Reshaping a nanobody against a Bacillota glycosyltransferase

The starting design is a nanobody modelled with its CDR3 loop along a strand of the target, a family 2 glycosyltransferase protein from Bacillota.

Target sequence: MSKVSIIVPIYKVENFLGRCINSIVNQSYKNLEIILVDDGSPDKCGVMIDEYKKSDSRIISLHKKNGGLSDARNYGMKYVTGEYVFFLDSDDYIELDTIEYLVENIKKTMLT

Starting nanobody: QVQLVESGGGLVQAGGSLRLSCTASGYTSGITYLAWYRQAPGKERELVAAIESDGSTMYADSVKGRFTISRDNTKNTVSLQMDSLKPEDTAVYYCNALVRLEEFGMDRLFWGQGTQVTVSS

Structure prediction before any mutation:
């Protein structure tokens, strides 16, 4: 089963972050590496991602000085070990079968 | 399918220089990110340097000022110039490419087989 690394750059989204992370944790596709990148958020996001890490071993919580969306995304790339990478905005969420659907479509098309 | 072939590794004395090269072949138009990682025995693999399609670069703190990443888009080659080498730079160095899968909403990572760099004191 291919590993999918999900990178979530996070800044000032404490009111949306819970639904974002929960949509990832509850995916039907289980072989996930969940990379949460706190981009120096001044709100509760930093504490929140450390709490989520305690409840799901697939989560890697990272903290960096604020540098913007692209910088946070590239910081997350340092920790990627998956075959596939999925970028998700921290104020958004995905359907519970999204990753499974995407992986199945890629394998059906055989892009190698 | 993207294949990555590294070259330029070897044995060098401390203070010396090496230039690593990685050539990408296959479906290279989708490459958005090229990088060098390294892994020393008993350690986790770490990012050394990366370069995006727009030319933006990133370096690990341990190599800043000593290593320079560059790419040649016409030859699909990424290079790592390694100067002022130290014994702690000894590792297997891996080329890495991130390829956008436009129709599938995900990116795919490809890795080279790695090239050994050994720095003797």
């Amino acid at each position: 089963m291919s590993k999918v690394s999900i990178i979530v750059p996070i800044y000032k989204v404490e009111n949306f972050l819970g639904r974002c992370i929960n949509s990832i944790v509850n995916q039907s596709y289980k072989n996930l590496e969940i990379i949460l990148v706190d981009d120096g958020s001044p709100d509760k996001c930093g504490v929140m991602i450390d709490e989520y890490k305690k409840s799901d071993s697939r989560i890697i919580s990272l903290h960096k000085k604020n540098g913007g969306l692209s910088d946070a995304r590239n910081y997350g790339m340092k920790y990627v070990t998956g075959e596939y990478v999925f970028f998700l905005d921290s104020d958004d969420y995905i359907e519970l079968d999204t990753i499974e659907y995407l992986v199945e479509n890629i394998k059906k098309t055989m892009l190698t | 399918q993207v294949q990555l072939v590294e070259s330029g590794g070897g044995l060098v004395q401390a203070g010396g220089s090496l230039r690593l090269s990685c050539t990408a072949s296959g479906y290279t138009s989708g490459i958005t990110y090229l990088a060098w990682y390294r892994q020393a025995p008993g350690k986790e693999r770490e990012l050394v340097a990366a370069i995006e399609s727009d030319g933006s670069t990133m370096y690990a703190d341990s190599v800043k000022g000593r290593f320079t990443i560059s790419r040649d888009n016409t030859k699909n080659t990424v290079s790592l110039q390694m100067d002022s080498l130290k014994p702690e730079d000894t590792a297997v160095y891996y080329c890495n490419a991130l390829v956008r899968l436009e129709e599938f909403g995900m990116d795919r990572l490809f890795w080279g087989q790695g090239t050994q760099v050994t720095v003797s004191s």

Numbering runs sequentially along each chain, not by an antibody scheme. All structures and binding effects here come from computation rather than experiment.

In CDR3, Asp107 and Leu109 form backbone hydrogen bonds with target Val85 and Glu83, while Leu101, Phe104 and Met106 reach a neighbouring target helix. Tyr33 in CDR1, Glu52 and Met58 in CDR2, and framework residues Tyr37 and Leu47 meet another helix, bearing target Asn74, Met77 and Lys78. Each candidate adds substitutions to the running best, initially this design.

What follows from Leu98Ser, Leu101Val and Leu109His? Leu98 touches target Met77, Val85 and Phe87, Leu101 touches target Tyr84 and Ile106, and Leu109 touches target Val80 and Val85. Predicted binding is far weaker, and no reliable complex emerges. The cause may be putting polar groups against hydrophobic surface.

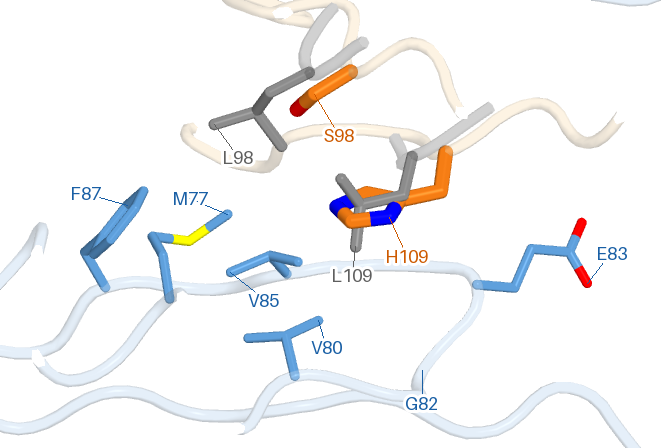
Leu109His and Leu98Ser near target Met77, Val80, Val85 and Phe87, with old side chains gray, new ones orange and target residues blue. These views use one predicted model apiece and draw its polar contacts as dashes; a bond that most other predictions lack is treated as absent in the text.

Arg108 forms a salt bridge with target Glu83 and leans on target Tyr84. How does Arg108His fare with Leu109Tyr, beside target Val80 and Val85? The candidate is a much poorer predicted binder, with an uncertain pose. Rings may fit this stretch less well than flexible chains.

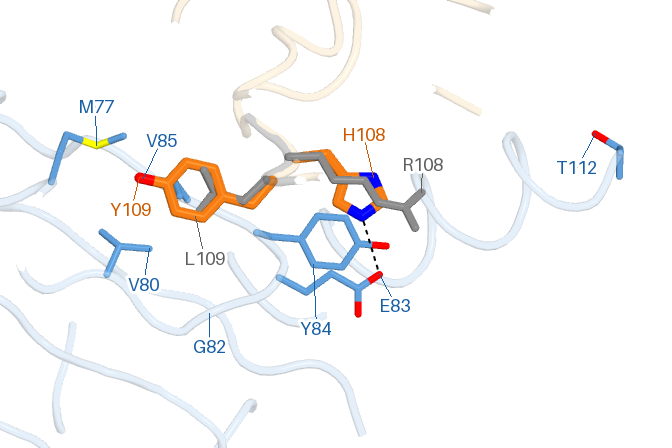
Leu109Tyr and Arg108His near target Val80, Glu83, Tyr84 and Val85.

Gly105 grazes target Phe86, and Met106 nestles among target Tyr84, Phe86, Leu102, Val103 and Ile106. What if Gly105Met and Met106Trp join Arg108Ile at the salt bridge? Computed binding goes down sharply, leaving no dependable pose. Tryptophan may overfill the pocket, though any of the substitutions could be responsible.

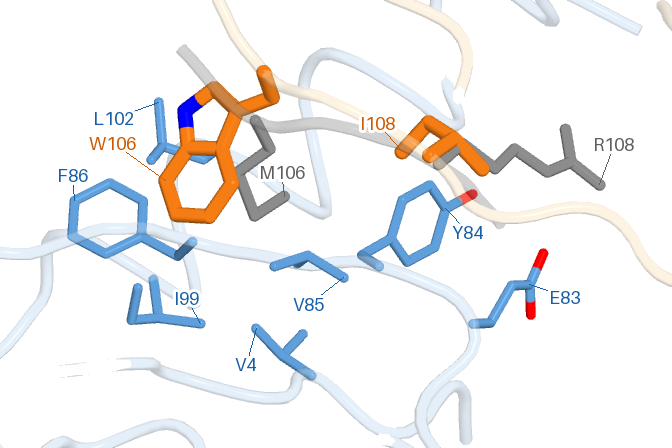
Met106Trp and Arg108Ile laid onto the starting pose, near target Glu83, Tyr84, Phe86 and Leu102.

What about Leu98Phe, facing target Met77, Val85 and Phe87, with Gly105Val by target Phe86? The pair is predicted to bind worse. Val105 rests against target Phe86 and Tyr33 gains a hydrogen bond to target Asn74, but Phe98 loses target Phe87 and Met106 loses target Val103. Added bulk may shift the loop.

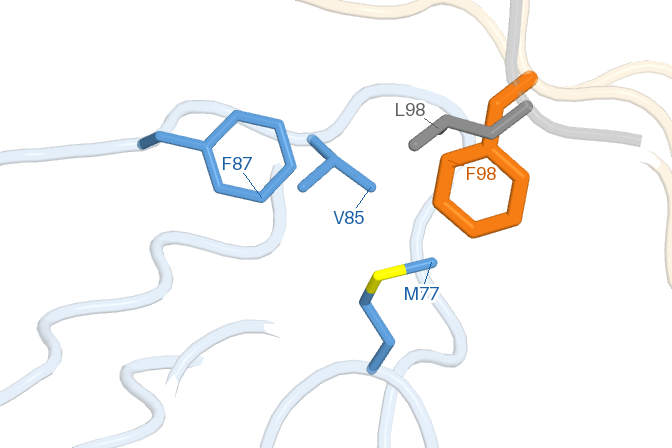
Leu98Phe near target Met77, Val85 and Phe87.

Tyr33 lies against target Met77, and Arg108 against target Glu83 and Tyr84. How do Tyr33Ile and Arg108Tyr do? Predicted binding is much weaker, and the nanobody cannot be placed reliably. A ring at 108 is again a suspect.

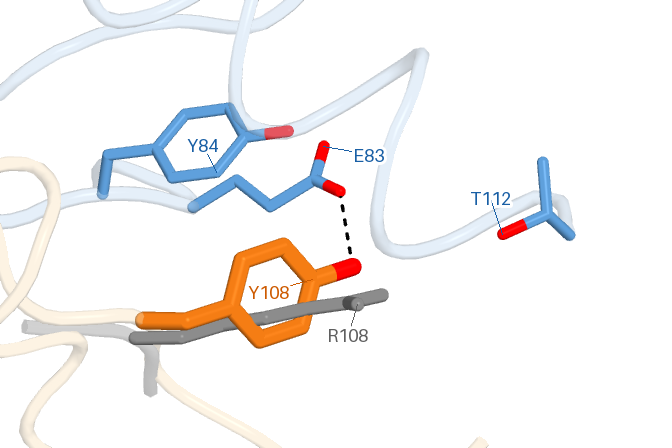
Arg108Tyr near target Glu83 and Tyr84.

Tyr33Ala, Leu101Val and Met106Ile alter the residues at target Met77, at target Tyr84 and Ile106, and in the pocket. What results? Computed binding goes down. Ala33 has no lasting contact, Val101 only brushes target Ile106, and the new isoleucine misses target Val103. Shorter side chains probably leave gaps.

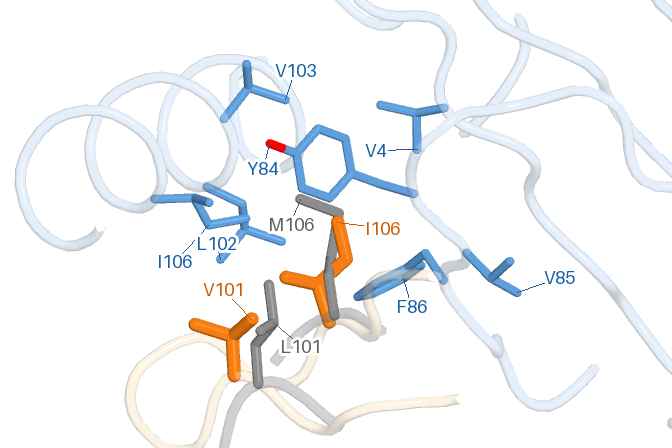
Met106Ile and Leu101Val near target Tyr84, Phe86, Val103 and Ile106.

Phe104 covers target Asn105, Ile106 and Thr109, and Leu109 meets target Val80 and Val85. What do Phe104Trp and Leu109Ile bring? Predicted binding is about the same, so the running best stands. Trp104 touches target Leu102 instead, and Ile109 keeps its backbone bond while touching target Glu83, Tyr84 and Val85. New contacts may offset those lost.

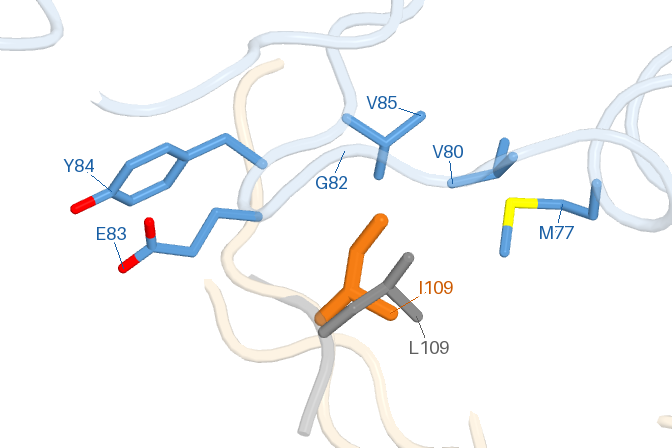
Leu109Ile near target Val80, Glu83, Tyr84 and Val85.

Asp107 bonds through its backbone to target Val85, and Arg108 pairs with target Glu83. What happens with Asp107Ser and Arg108Gln? This is a better predicted binder and becomes the running best, carrying both substitutions forward. Ser107 keeps the backbone bond, while Gln108 hydrogen bonds to target Glu83 and still touches target Tyr84. Glu52 and Met58 add contacts with target Asn74 and Tyr75, respectively. The salt bridge appears dispensable, and removing a charge beside the hydrophobic strand may help.

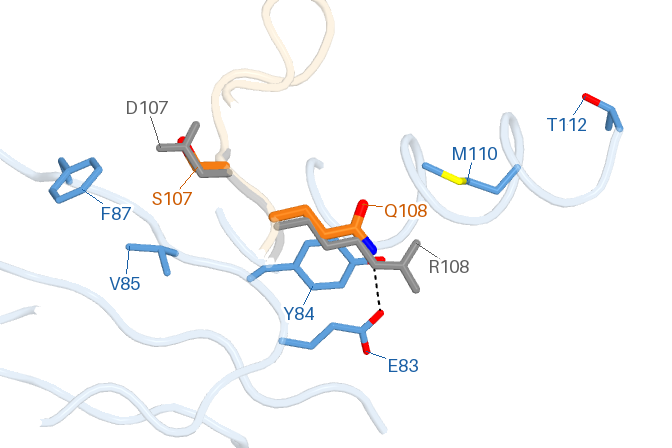
Arg108Gln and Asp107Ser near target Glu83, Tyr84, Val85 and Phe87.

Glu52 now hydrogen bonds to target Ser70 and Asn74. How does Glu52Leu fare with Tyr33Phe, at target Met77, and Leu101Val, at target Tyr84 and Ile106? Predicted binding is weaker. Phe33 keeps its contact, but Leu52 touches target Asn74 without hydrogen bonding, and Val101 loses target Tyr84. Either loss could contribute.

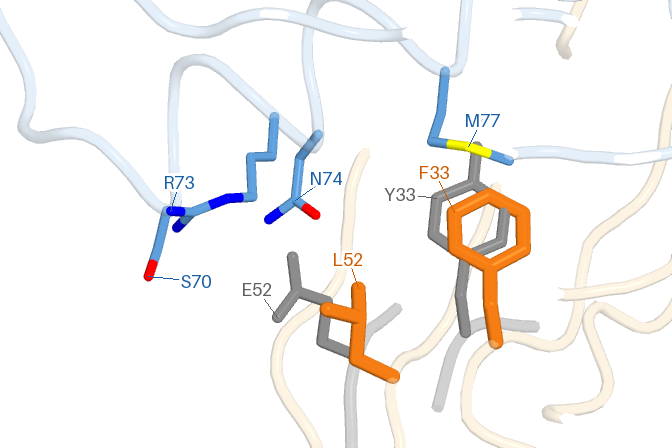
Glu52Leu and Tyr33Phe near target Ser70, Asn74 and Met77.

Met106 now also reaches target Val4, while Tyr33 touches target Met77 and Leu109 target Val85. What comes of Tyr33Phe, Met106Ile and Leu109Asp? Computed binding goes down steeply. Phe33 holds its contact, the isoleucine misses target Val4 and Val103, and Asp109 retains only its backbone bond. A carboxylate is probably unwelcome near hydrophobic residues and the acidic target Glu83.

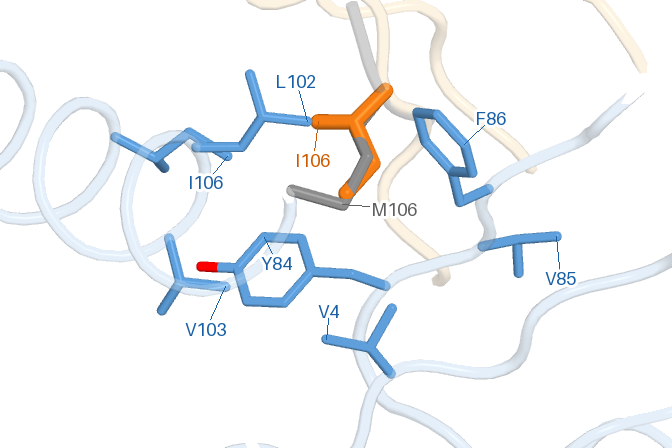
Met106Ile near target Val4, Phe86, Leu102 and Val103.

Leu98 spans target Met77, Val85 and Phe87, and Phe104 spans target Asn105, Ile106 and Thr109. How do Leu98Ile and Phe104Ile compare? They make a poorer predicted binder. Ile98 keeps only target Met77, and Ile104 trades target Thr109 for Leu102. Shape seems to matter as well as hydrophobicity.

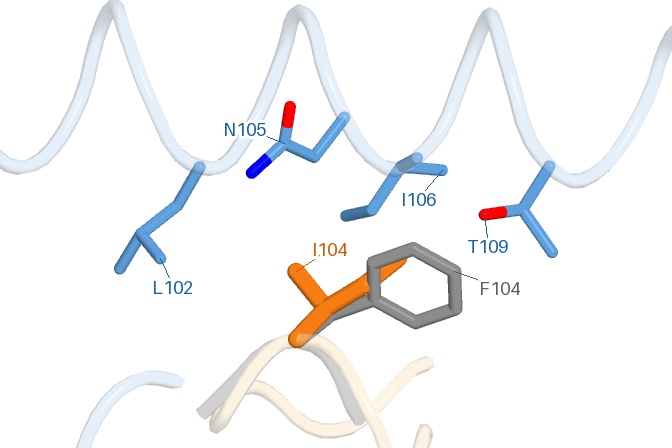
Phe104Ile near target Leu102, Asn105, Ile106 and Thr109.

What is the effect of Tyr33Ser, at target Met77, with Ser107Thr and Leu109Val, both along target Val85? Computed binding is essentially unchanged, and the running best stays. Both backbone bonds survive, but Ser33 makes no steady contact, Val109 trades target Val85 for Glu83, and Glu52 loses target Ser70 and Asn74. The contacts do not explain why this costs so little.

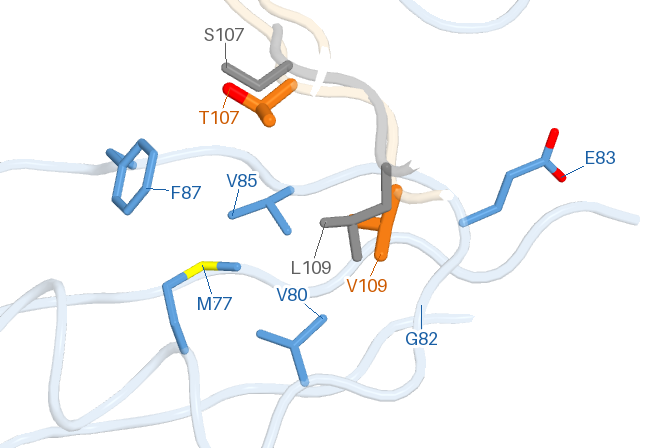
Leu109Val and Ser107Thr near target Glu83, Val85 and Phe87.

Leu101 touches target Tyr84 and Ile106, while Ser107 and Leu109 pair with the target's backbone. What do Leu101Asp, Ser107Glu and Leu109Tyr do? The candidate is predicted to bind far worse and has no trustworthy pose. New charges beside hydrophobic surface could be responsible, as could the ring at 109.

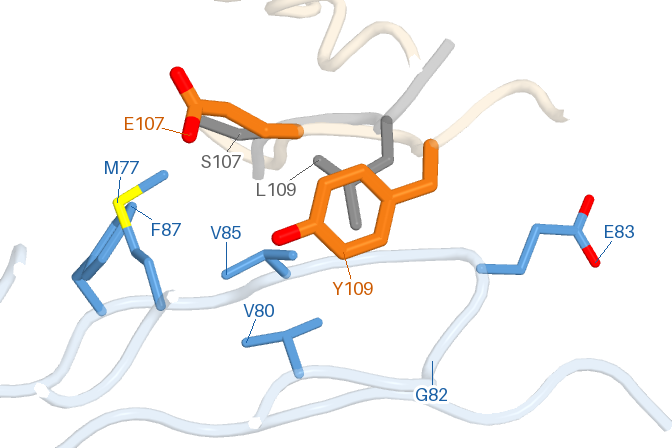
Leu109Tyr and Ser107Glu near target Val80, Glu83, Val85 and Phe87.

How does Leu98Tyr, facing target Met77, Val85 and Phe87, combine with Ser107Thr at target Val85? Predicted binding is far weaker. Thr107 keeps the backbone bond, but Tyr98 touches only target Met77, which Tyr33 loses. Since threonine appeared earlier without a net penalty, the bulky tyrosine is the likelier cause.

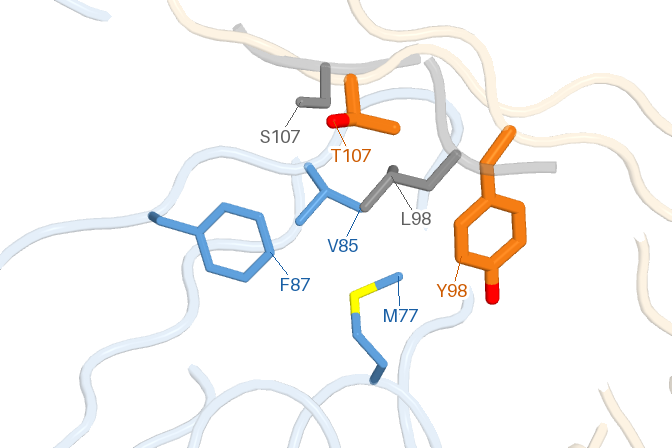
Ser107Thr and Leu98Tyr near target Met77, Val85 and Phe87.

Gly105 skims target Phe86 and Leu102, and Ser107 bonds to target Val85. What about Gly105Ala with Ser107Thr? Computed binding goes down. Thr107 adds a hydrogen bond to the backbone of target Val85, but Ala105 merely grazes target Phe86, and Met106 loses target Val103. The loop may need glycine's backbone freedom.

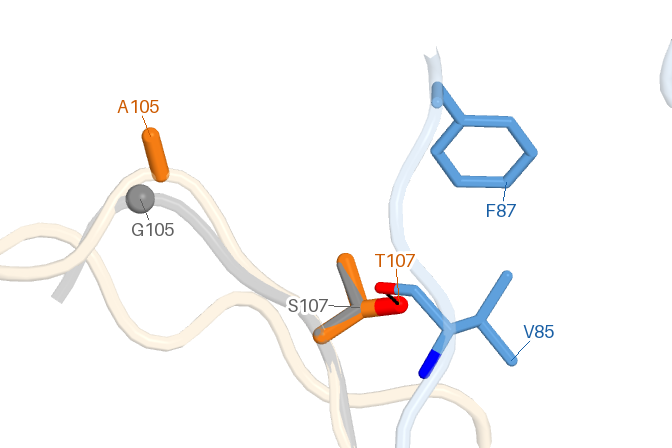
Ser107Thr and Gly105Ala near target Val85 and Phe87.

Ser56 in CDR2 has no steady contact, Leu101 touches target Tyr84 and Ile106, and Leu109 touches target Val85. What follows from Ser56Gly, Leu101Tyr and Leu109Met? Predicted binding is stronger, and all three substitutions enter the running best. Gly56 stays clear of the target, Tyr101 touches only target Ile106, and Met109 meets target Val80 and Glu83, keeping its backbone bond. Met106 gains target Ile99. Tyr33 hydrogen bonds to target Asn74, while it and Tyr37 lose target Met77. Flexible methionine may suit the target's loop, but no substitution can be credited alone.

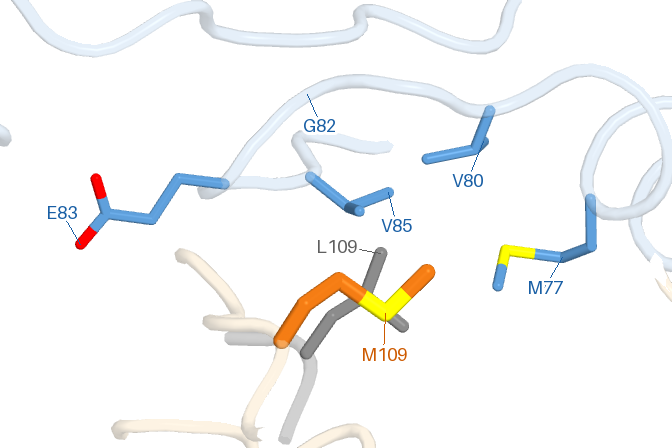
Leu109Met near target Val80, Gly82, Glu83 and Val85.

Tyr33 now bonds to target Asn74, Leu98 touches target Met77 and Val85, and Tyr101 touches target Ile106. How do Tyr33Val, Leu98Ala and Tyr101Phe fare? The result is a much poorer predicted binder. Phe101 adds target Met110, but Val33 and Ala98 have no lasting contacts, and Glu52 loses its bond to target Asn74. A gap at 98 may well outweigh the added contact.

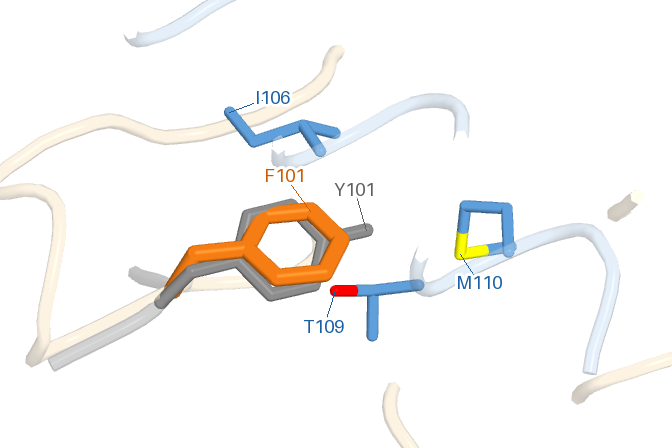
Tyr101Phe near target Ile106, Thr109 and Met110.

What happens with Tyr33Ala at target Asn74, Phe104Leu at target Asn105 and Ile106, and Gly105Leu near target Phe86? The candidate is predicted to bind worse. Leu104 adds target Leu102, but Ala33 loses contact, Leu105 only brushes target Phe86, and Leu98 loses target Met77. The missing hydrogen bond or a less flexible loop could explain the decline.

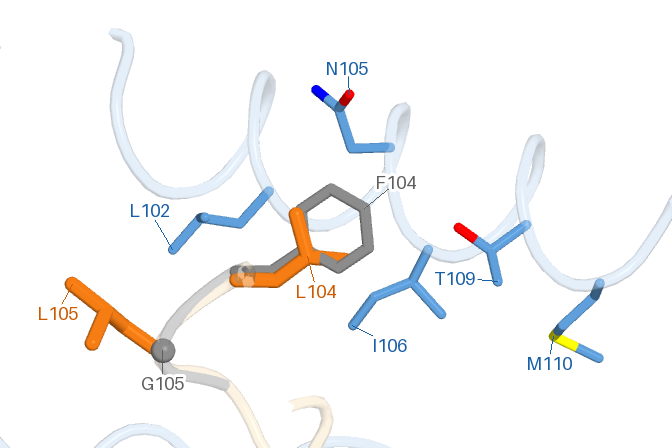
Phe104Leu and Gly105Leu near target Leu102, Asn105 and Ile106.

The best design overall carries Ser56Gly, Leu101Tyr, Asp107Ser, Arg108Gln and Leu109Met. It is predicted to bind far better than the start, with a confidently modelled interface.

Final nanobody: QVQLVESGGGLVQAGGSLRLSCTASGYTSGITYLAWYRQAPGKERELVAAIESDGGTMYADSVKGRFTISRDNTKNTVSLQMDSLKPEDTAVYYCNALVRYEEFGMSQMFWGQGTQVTVSS

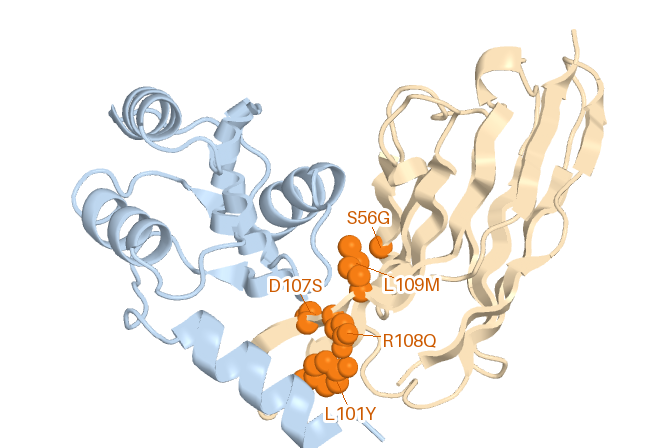
The whole final complex, with the target pale blue, the nanobody pale orange and side chains that differ from the start as orange spheres.

The predictions favor a CDR3 that pairs its backbone with target Glu83 and Val85 and places hydrophobic side chains on either side, though no substitution was tested alone. They favor leucine at binder position 98 against target Met77 and Val85, methionine at 106 in the pocket around target Phe86, and glycine at 105. Along the strand, they favor small, neutral serine at 107, flexible, polar glutamine at 108, and methionine at 109, where aliphatic residues seem tolerated.

The favored binder also has aromatic rings at 101 and 104 over target Ile106. Tyr33 and Glu52 supply hydrogen bonds to target Asn74, although these seem less essential. The predictions argue against rings at 98, 108 and 109, shortened side chains at 98, 101 and 106, any side chain at 105, and acidic residues at 101, 107 and 109.